A surface that mixes glycines and charged side chains with scattered hydrophobic groups poses a chemical problem: a binder must fit it closely while compensating the polar atoms that it takes out of water. The site studied here was of this kind, formed by strands, loops and a stretch of helix in an antibiotic biosynthesis monooxygenase from a Chloroflexota bacterium. The binder was a nanobody (VHH). All structures and changes in binding were computed predictions, and none was checked by measurement.

Target sequence: MAAQIVRVWGGFGTNDGVDRYCLEHFSNSVLPHLRSIDGFVEVKVMTRQSLGETEVVVATTWDSIESVKAFAGDDYEKAVVEPIVGQLLSRFDDRVAHFRVAVAASRAAT

Starting nanobody sequence: QVQLQESGGGLVQAGGSLRLSCAASGYTVSTANNGWYRQAPGKEREFVAAINLLGGTNYADSVKGRFTISRDNAKNTVYLQMNSLKPEDTAVYYCAAFRGIRRGTDYWGQGTQVTVSS

Predicted complex (target, then binder):
Amino acid sequence: MAAQIVRVWGGFGTNDGVDRYCLEHFSNSVLPHLRSIDGFVEVKVMTRQSLGETEVVVATTWDSIESVKAFAGDDYEKAVVEPIVGQLLSRFDDRVAHFRVAVAASRAAT
Amino acid sequence: QVQLQESGGGLVQAGGSLRLSCAASGYTVSTANNGWYRQAPGKEREFVAAINLLGGTNYADSVKGRFTISRDNAKNTVYLQMNSLKPEDTAVYYCAAFRGIRRGTDYWGQGTQVTVSS
């Protein structure tokens, strides 16, 4: 049984740029694309304030590296970045980190 | 080894202009995210302008319309054109390069002082 993979990409922008990335670009383009791929499990888009900048991190969870390749291609460490991102973020990853899930837990069901 | 060298800072009257240069070595400016940040006395360093991996430019609201970031790939240099300068633009300006956002992939210059007198 292959372990799940978490793919991590990030960037920085102004508050408005990151808000538009999350609420417009991600919701309207990235999320439907992710949902169309067998083996996509979940995504968290997380932000953190920095003085003068907002960090955004996108963590996608996949059933396998093969599922990641269905999304990102054979050179799967290359970031999948649409041209509009260049208008929204001040800087971002060209390559992405991949992690095998070693431990996963959630709160216990009542 | 990545090195960044700022130049072009100085004293200028309000309403004036300056062009800052950031000469880069150890990487090609067109293959990285490049930016300018500034730090005024007693304040935290703040974002000013960026030109990203896709060539898109972004600016802090306080400088939008007055400042322009650009790069010259032949000279491997990043520029900040600063027009309509105000006393609140007074700061040390830092050039930065980012290969990614992870720690250990960001590089900073030594800074150049810009002082805008009223």
């Amino acid at each position: 049984m292959a372990a799940q993979i978490v793919r991590v990409w990030g960037g920085f922008g102004t508050n408005d740029g990151v808000d538009r990335y999350c609420l417009e670009h991600f919701s309207n383009s990235v999320l439907p694309h992710l949902r169309s791929i067998d083996g996509f499990v979940e995504v968290k888009v997380m932000t953190r304030q920095s003085l003068g900048e907002t960090e955004v991190v996108v963590a996608t969870t996949w059933d396998s590296i093969e599922s990641v390749k269905a999304f990102a291609g054979d050179d799967y460490e290359k970031a999948v970045v649409e041209p509009i991102v260049g208008q929204l973020l001040s800087r971002f990853d060209d390559r992405v980190a991949h992690f095998r899930v070693a431990v996963a837990a959630s709160r216990a069901a009542t | 080894q990545v090195q960044l060298q700022e130049s072009g800072g100085g004293l200028v009257q309000a309403g004036g202009s300056l062009r800052l240069s950031c000469a880069a070595s150890g990487y090609t400016v067109s293959t990285a995210n490049n930016g300018w940040y500034r730090q005024a006395p007693g304040k935290e360093r703040e974002f000013v302008a960026a030109i990203n991996l896709l060539g898109g430019t972004n600016y802090a609201d306080s400088v939008k319309g007055r400042f322009t970031i650009s790069r010259d790939n032949a000279k491997n240099t990043v520029y900040l054109q600063m027009n309509s300068l105000k006393p609140e633009d007074t700061a040390v300006y830092y050039c930065a390069a980012f290969r990614g956002i992870r720690r250990g992939t960001d590089y900073w210059g030594q800074g150049t002082q810009v002082t805008v007198s009223s």

Numbering ran sequentially along each chain and followed no antibody scheme. Every mutation was made in the binder, and each trial was built on and compared with the best design so far.

Trial 1 made I51Y/G100A. In CDR2, I51 had only grazed target S90, as G100 in CDR3 had grazed target D93. Predicted binding was essentially unchanged, and the pair was not kept. Y51 made no stable contact and A100 brushed target D93 and D94, so both probably contributed little to the interface.

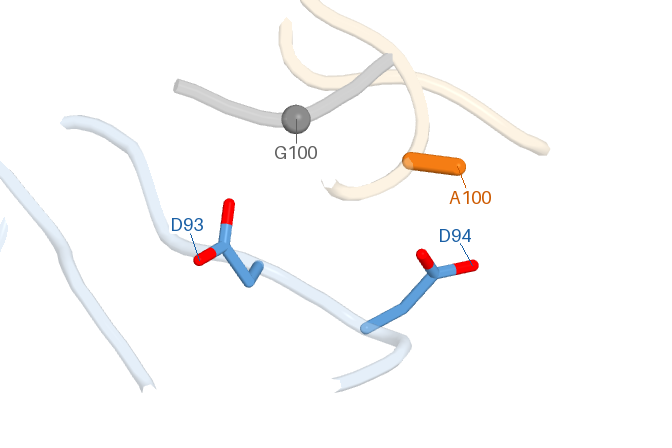
G100A beside target D93 and D94, with the old side chain in gray, the new one in orange and target residues in blue. In every panel, a dashed line is a polar contact in that particular model; the description keeps to bonds found in a majority of the models.

Trial 2 tested N52Y/I101V. N52 in CDR2 had hydrogen-bonded to the backbone of target G86 and L89, while I101 in CDR3 had lain against target G10, G11 and F12 and bonded through its own backbone to target D93. The pair was predicted to be severely damaging. No reliable binding geometry emerged, but a bulky tyrosine would be unlikely to reproduce the bonds of the short amide.

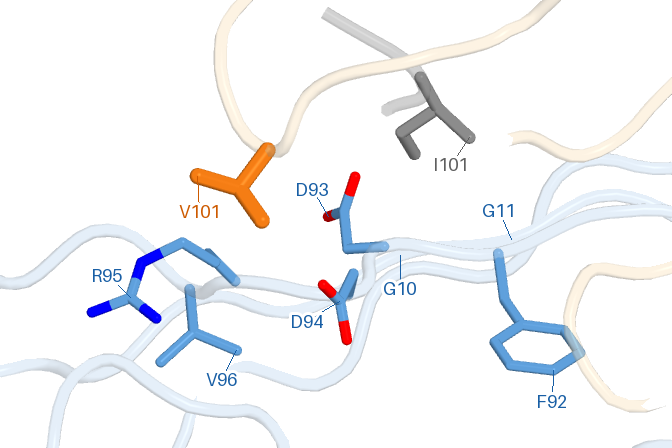
I101V laid onto the earlier pose, near target G10, G11, F92 and D93.

In trial 3, N58L/F98E replaced a CDR2 amide resting on target S90 and a CDR3 ring resting on target R91. Predicted affinity was far lower, and the binder could not be placed with confidence. Glutamate might in principle pair with arginine, but it lacks the flat face that a ring offers to that side chain. Either mutation could have been responsible.

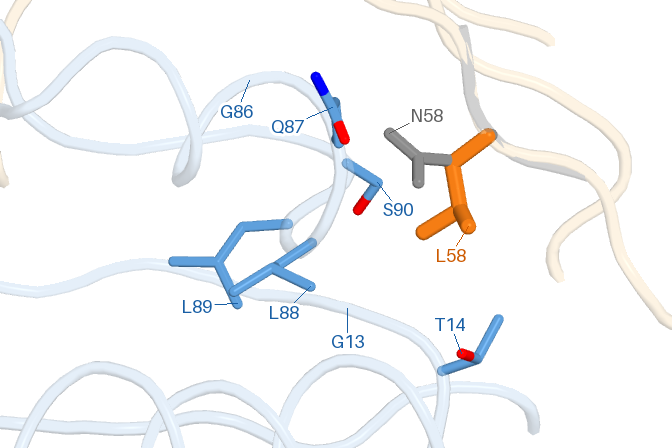
N58L laid onto the earlier pose, near target T14, Q87 and S90.

Trial 4 combined Y59H/F98I. Y59 in CDR2 had only skimmed target T14, whereas F98 had packed against target R91. Predicted binding was sharply reduced, with no dependable model of the complex. A second loss on replacing F98 suggested that its ring mattered, although neither trial changed it alone.

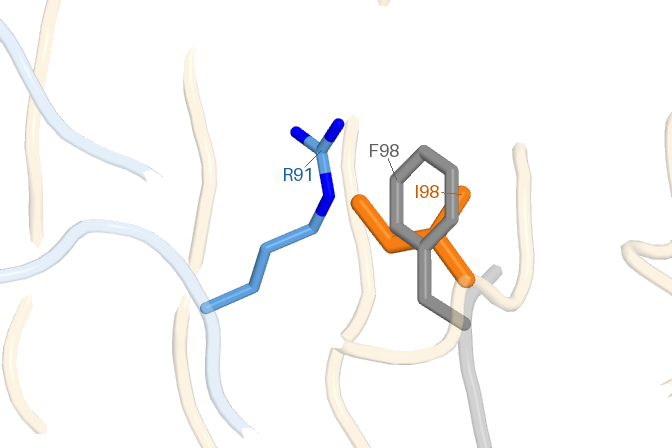
F98I beside target R91.

Trial 5 introduced N33T/L54F. N33 in CDR1 had contacted target R91 and hydrogen-bonded to the backbone of target F92, and L54 in CDR2 had sat against target P83, G86 and F92. The variant scored far below the starting design, and its placement was uncertain. Threonine may have been too short for the bond, or phenylalanine too large for the space beside the helix.

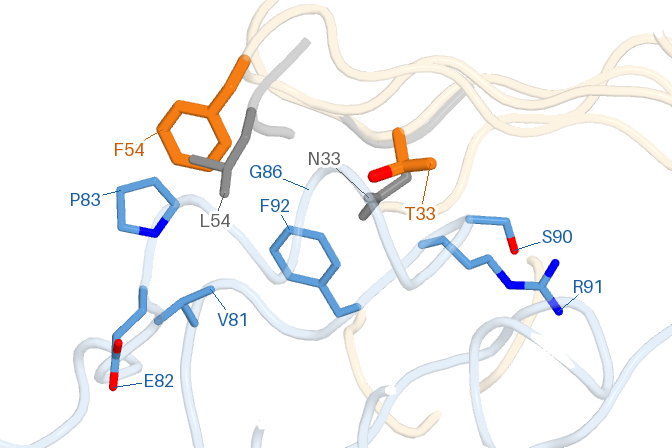
N33T/L54F laid onto the earlier pose, near target P83, G86, R91 and F92.

Trial 6, N33I/N58K, replaced the amide bonded to target F92 and the one touching target S90. The pair was expected to hurt binding greatly. No trustworthy contacts could be assigned, but an isoleucine side chain cannot form hydrogen bonds, which may explain part of the loss.

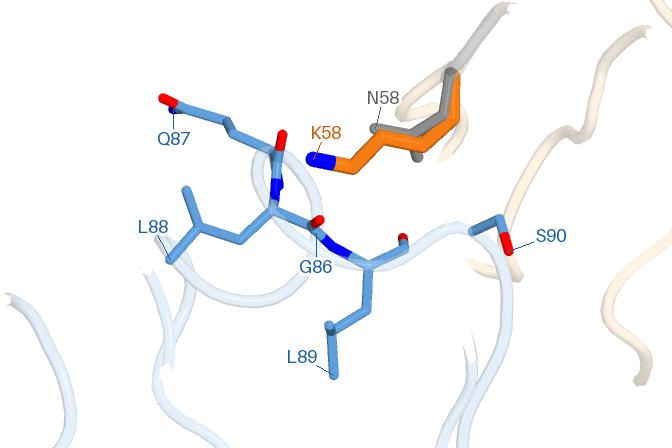
N58K laid onto the earlier pose, alongside target G86 to S90.

Trial 7 made the single CDR3 mutation R99F, where arginine had made marginal contact with target D94. Predicted binding was improved, and this became the best design so far. F99 had no persistent contact with the target, so its contacts did not explain the gain. An effect on the shape of the loop was one possibility.

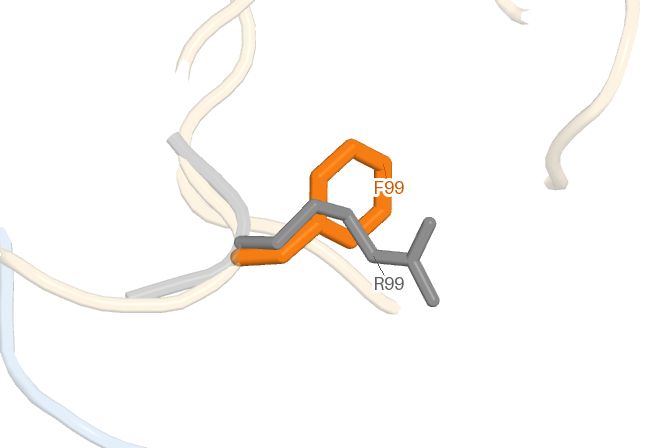
R99F, with no target residue close enough to be drawn.

Trial 8 added N52E/L53V in CDR2. N52 had bonded to the backbone of target G86 and L89, and L53 had leaned on target F92 and D94. Predicted affinity was much lower, and no binding mode could be settled on. Charged glutamate cannot donate hydrogen bonds as asparagine does, so loss of the amide was again a plausible cause, although the shorter valine could have contributed.

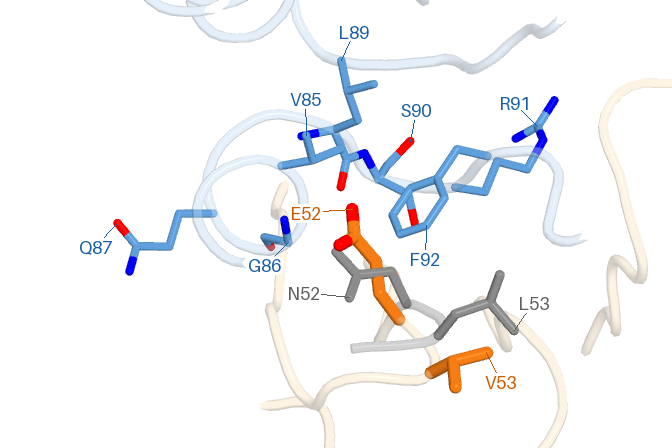
N52E/L53V laid onto the earlier pose, near target G86, L89 and F92.

In trial 9, N58G removed the side chain that lay against target S90. The mutation was predicted to be damaging. G58 hardly reached that serine, binder F47 lost its packing against it, and binder I101 lost a contact with target E55. The asparagine therefore appeared to help seat the binder beyond its own position.

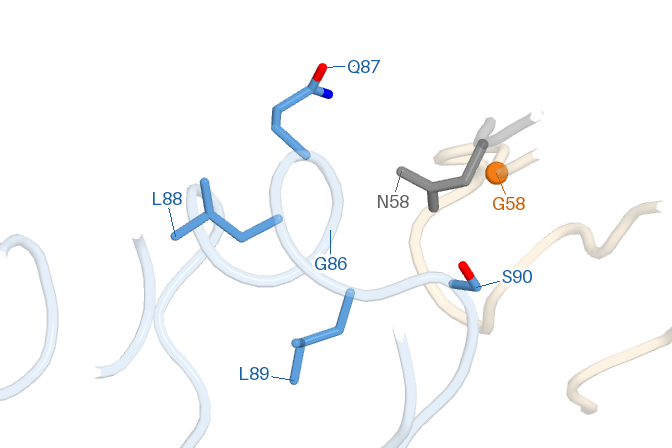
N58G alongside target G86 to S90.

Trial 10 tested G100L/I101E. G100 had lightly touched target D93, and I101 had covered target G10, G11, F12 and E55 while its backbone bonded to D93. Predicted binding was greatly reduced. L100 remained peripheral, but E101 gave up the old contacts and lay against target R95, while binder R102 gained a salt bridge to target E55 and packing on target V57. A carboxylate near the acidic target residues E55 and D93 was probably repelled, shifting the loop.

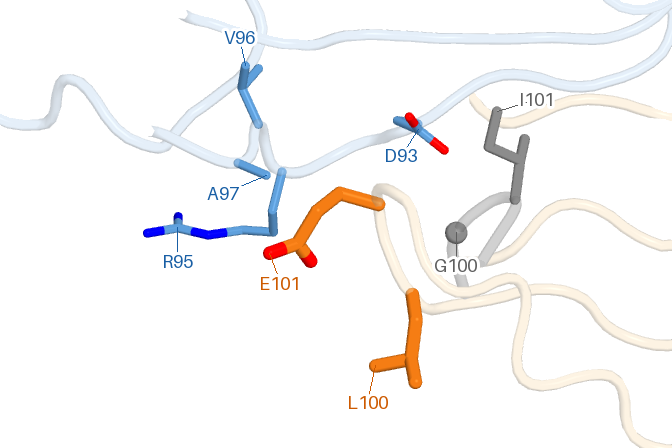
G100L/I101E near target D93 and R95, with the old binder laid onto the new pose.

Trial 11 made L53R/F99R. L53 had contacted target F92 and D94, and F99 had no regular partner. The variant scored below the best design so far. R53 formed a salt bridge with target D94 but left target F92, and contacts from binder L54 to target P83 and from binder I101 to target E55 were lost. Because the pair also undid R99F, the decline could not be assigned to R53 alone.

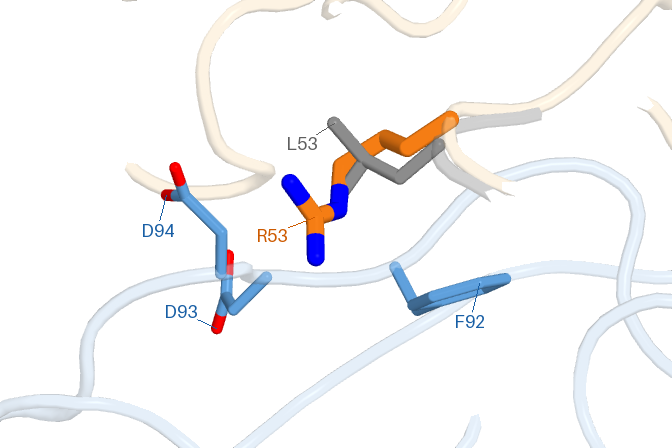
L53R beside target F92, D93 and D94.

Trial 12 introduced L53Y/I101M, replacing the leucine on target F92 and D94 and the isoleucine on target G10, G11, F12 and E55. The pair was predicted to be advantageous and was carried forward with R99F. Y53 kept the leucine's contacts and added packing on target D93 and a hydrogen bond to its backbone. M101 lay against target G10, E55 and D93, with its own backbone bond preserved. Closer engagement of D93 may have produced the gain, but neither mutation was tested separately.

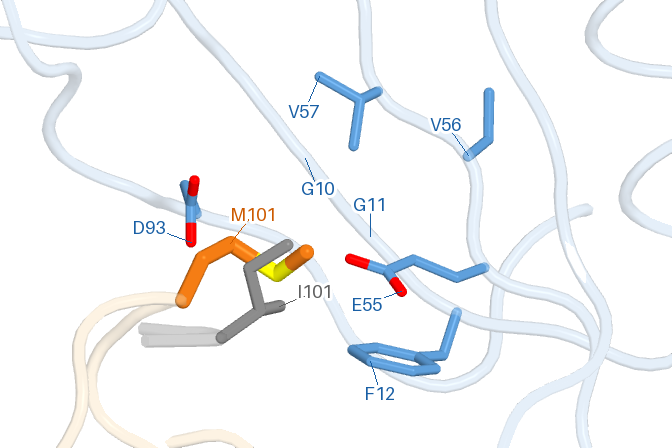
I101M among target G10, G11, F12, E55 and D93.

In trial 13, Y53F/G56E removed the hydroxyl from the tyrosine bonded to target D93 and replaced a CDR2 glycine that just reached target G86. Predicted affinity was far lower, and the complex could not be modelled reliably. The missing hydroxyl, or new bulk and charge near the target helix, could each have been the cause.

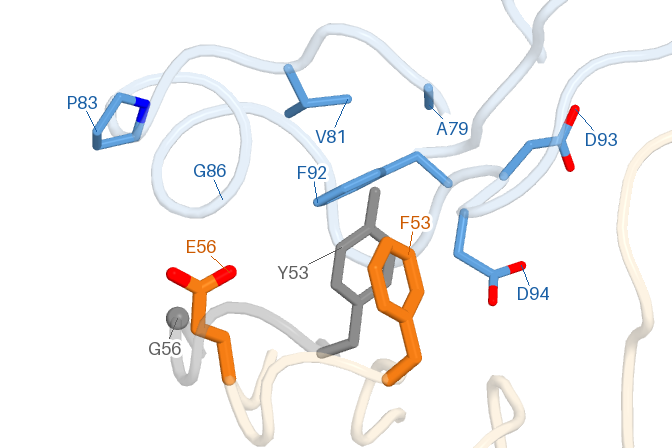
Y53F/G56E near target P83, G86, F92, D93 and D94.

Trial 14 made Y53R alone, where the ring had spanned target F92, D93 and D94. It was expected to hurt binding severely. R53 nevertheless bonded to the backbone of target F92 and D93 and formed a salt bridge with target D94. It also came close to the positively charged target K78, and binder N52 lost its packing on target G86. Repulsion and a poorer fit may have outweighed the added polar contacts.

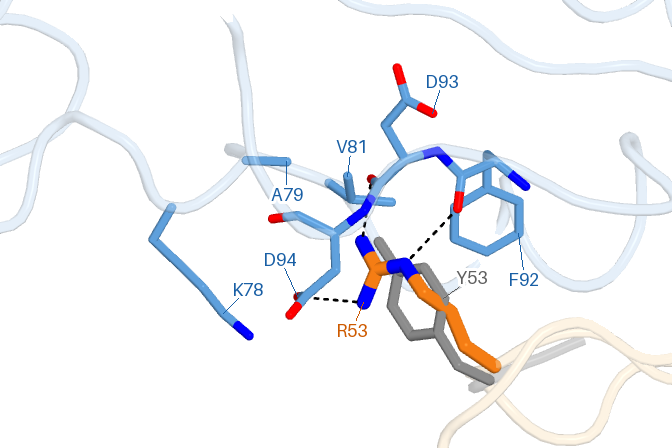
Y53R near target K78, F92, D93 and D94.

Trial 15 isolated N33T, at the asparagine that touched target R91 and bonded to the backbone of target F92. Predicted binding was strongly reduced. T33 still contacted R91 but made no bond to F92, while binder M101 gained a contact with target G11. The lost hydrogen bond was the likely cause, consistent with trials 5 and 6.

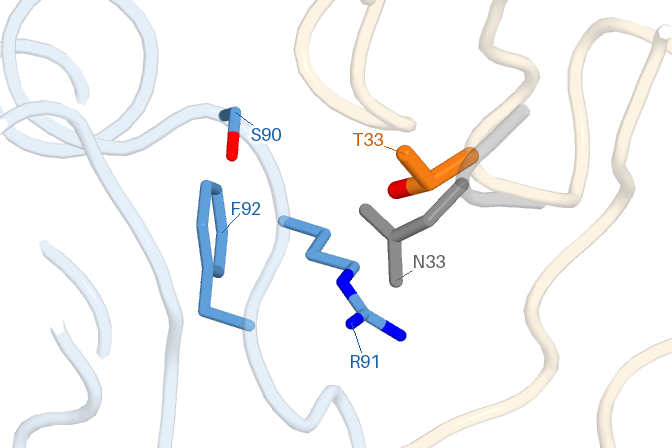
N33T beside target S90, R91 and F92.

Trial 16 tested G56M/N58K, at the glycine skirting target G86 and the asparagine on target S90. The variant scored far below the best design so far. M56 packed against target G86 and Q87, and K58 contacted target Q87 and S90 and bonded to the Q87 backbone. However, binder N52 and L54 both lost their packing on target G86, suggesting that the longer side chains had displaced CDR2.

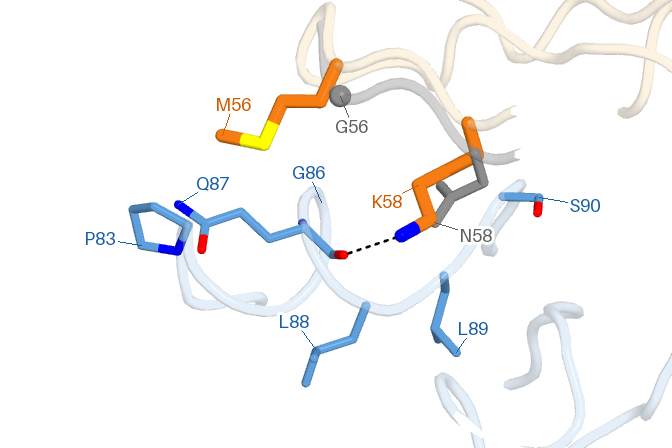
G56M/N58K near target G86, Q87 and S90.

Trial 17 made M101T/T105N in CDR3. M101 had lain against target G10, E55 and D93, whereas T105 had no lasting target contact. Predicted affinity was higher, and both mutations were kept. T101 packed against target G10, G11, F12, F92 and D93, retained the backbone bond to D93 and added a side-chain bond to it. Binder N58 also gained a bond to the backbone of target Q87. A compact hydroxyl-bearing residue probably suited this partly acidic spot, although an indirect effect of N105, which likewise lacked a stable contact, could not be excluded.

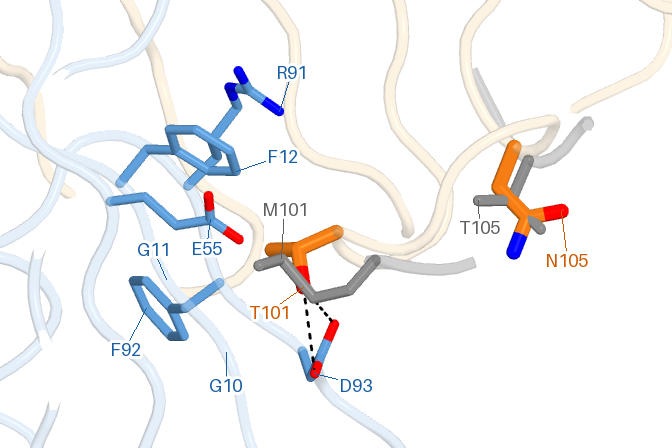
M101T/T105N with target G10, G11, F12, F92 and D93.

The best design overall came from trial 17 and carried L53Y/R99F/I101T/T105N. It scored far above the starting design, and its interface was predicted with confidence.

Final nanobody sequence: QVQLQESGGGLVQAGGSLRLSCAASGYTVSTANNGWYRQAPGKEREFVAAINYLGGTNYADSVKGRFTISRDNAKNTVYLQMNSLKPEDTAVYYCAAFFGTRRGNDYWGQGTQVTVSS

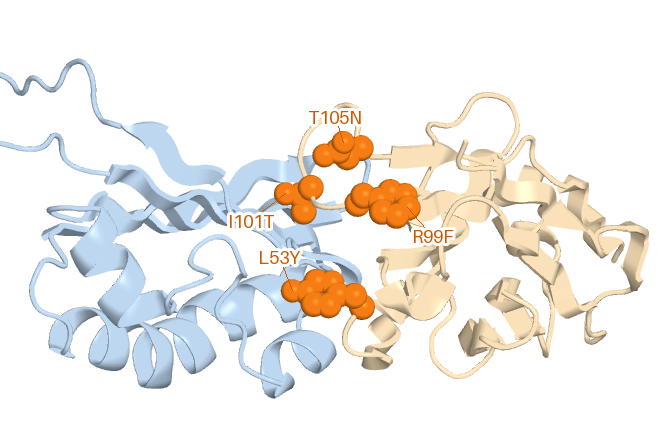
The whole final complex, with the target in pale blue, the binder in pale orange and side chains that differ from the start as orange spheres.

Overall, the predictions favored a binder that fitted closely along target G86 to D94 and hydrogen-bonded to its backbone. Short neutral amides suited binder positions 33, 52 and 58: N33 bonded to target F92, N52 to target G86 and L89, and N58 to target Q87 and S90. Single mutations supported this preference at positions 33 and 58, while the evidence at 52 came from pairs. The best residues tried at binder positions 53 and 101 were tyrosine and threonine, each combining packing with a hydrogen bond to target D93. An aromatic ring at binder position 98 appeared to suit target R91, and phenylalanine was preferred to arginine at 99 for reasons the contacts did not reveal. Binder L54 covered target G86 and F92, and the unvaried binder residues Y37, F47 and A50 completed the interface around target E53, S90 and R91.

The predictions disfavored replacing the three asparagines or placing arginine at binder position 53. On the weaker evidence of paired mutations, they also disfavored an acid at 101 and long side chains at 56. New salt bridges and extra contacts did not improve predicted binding in the variants that gave up existing packing on target G86, P83 or G10.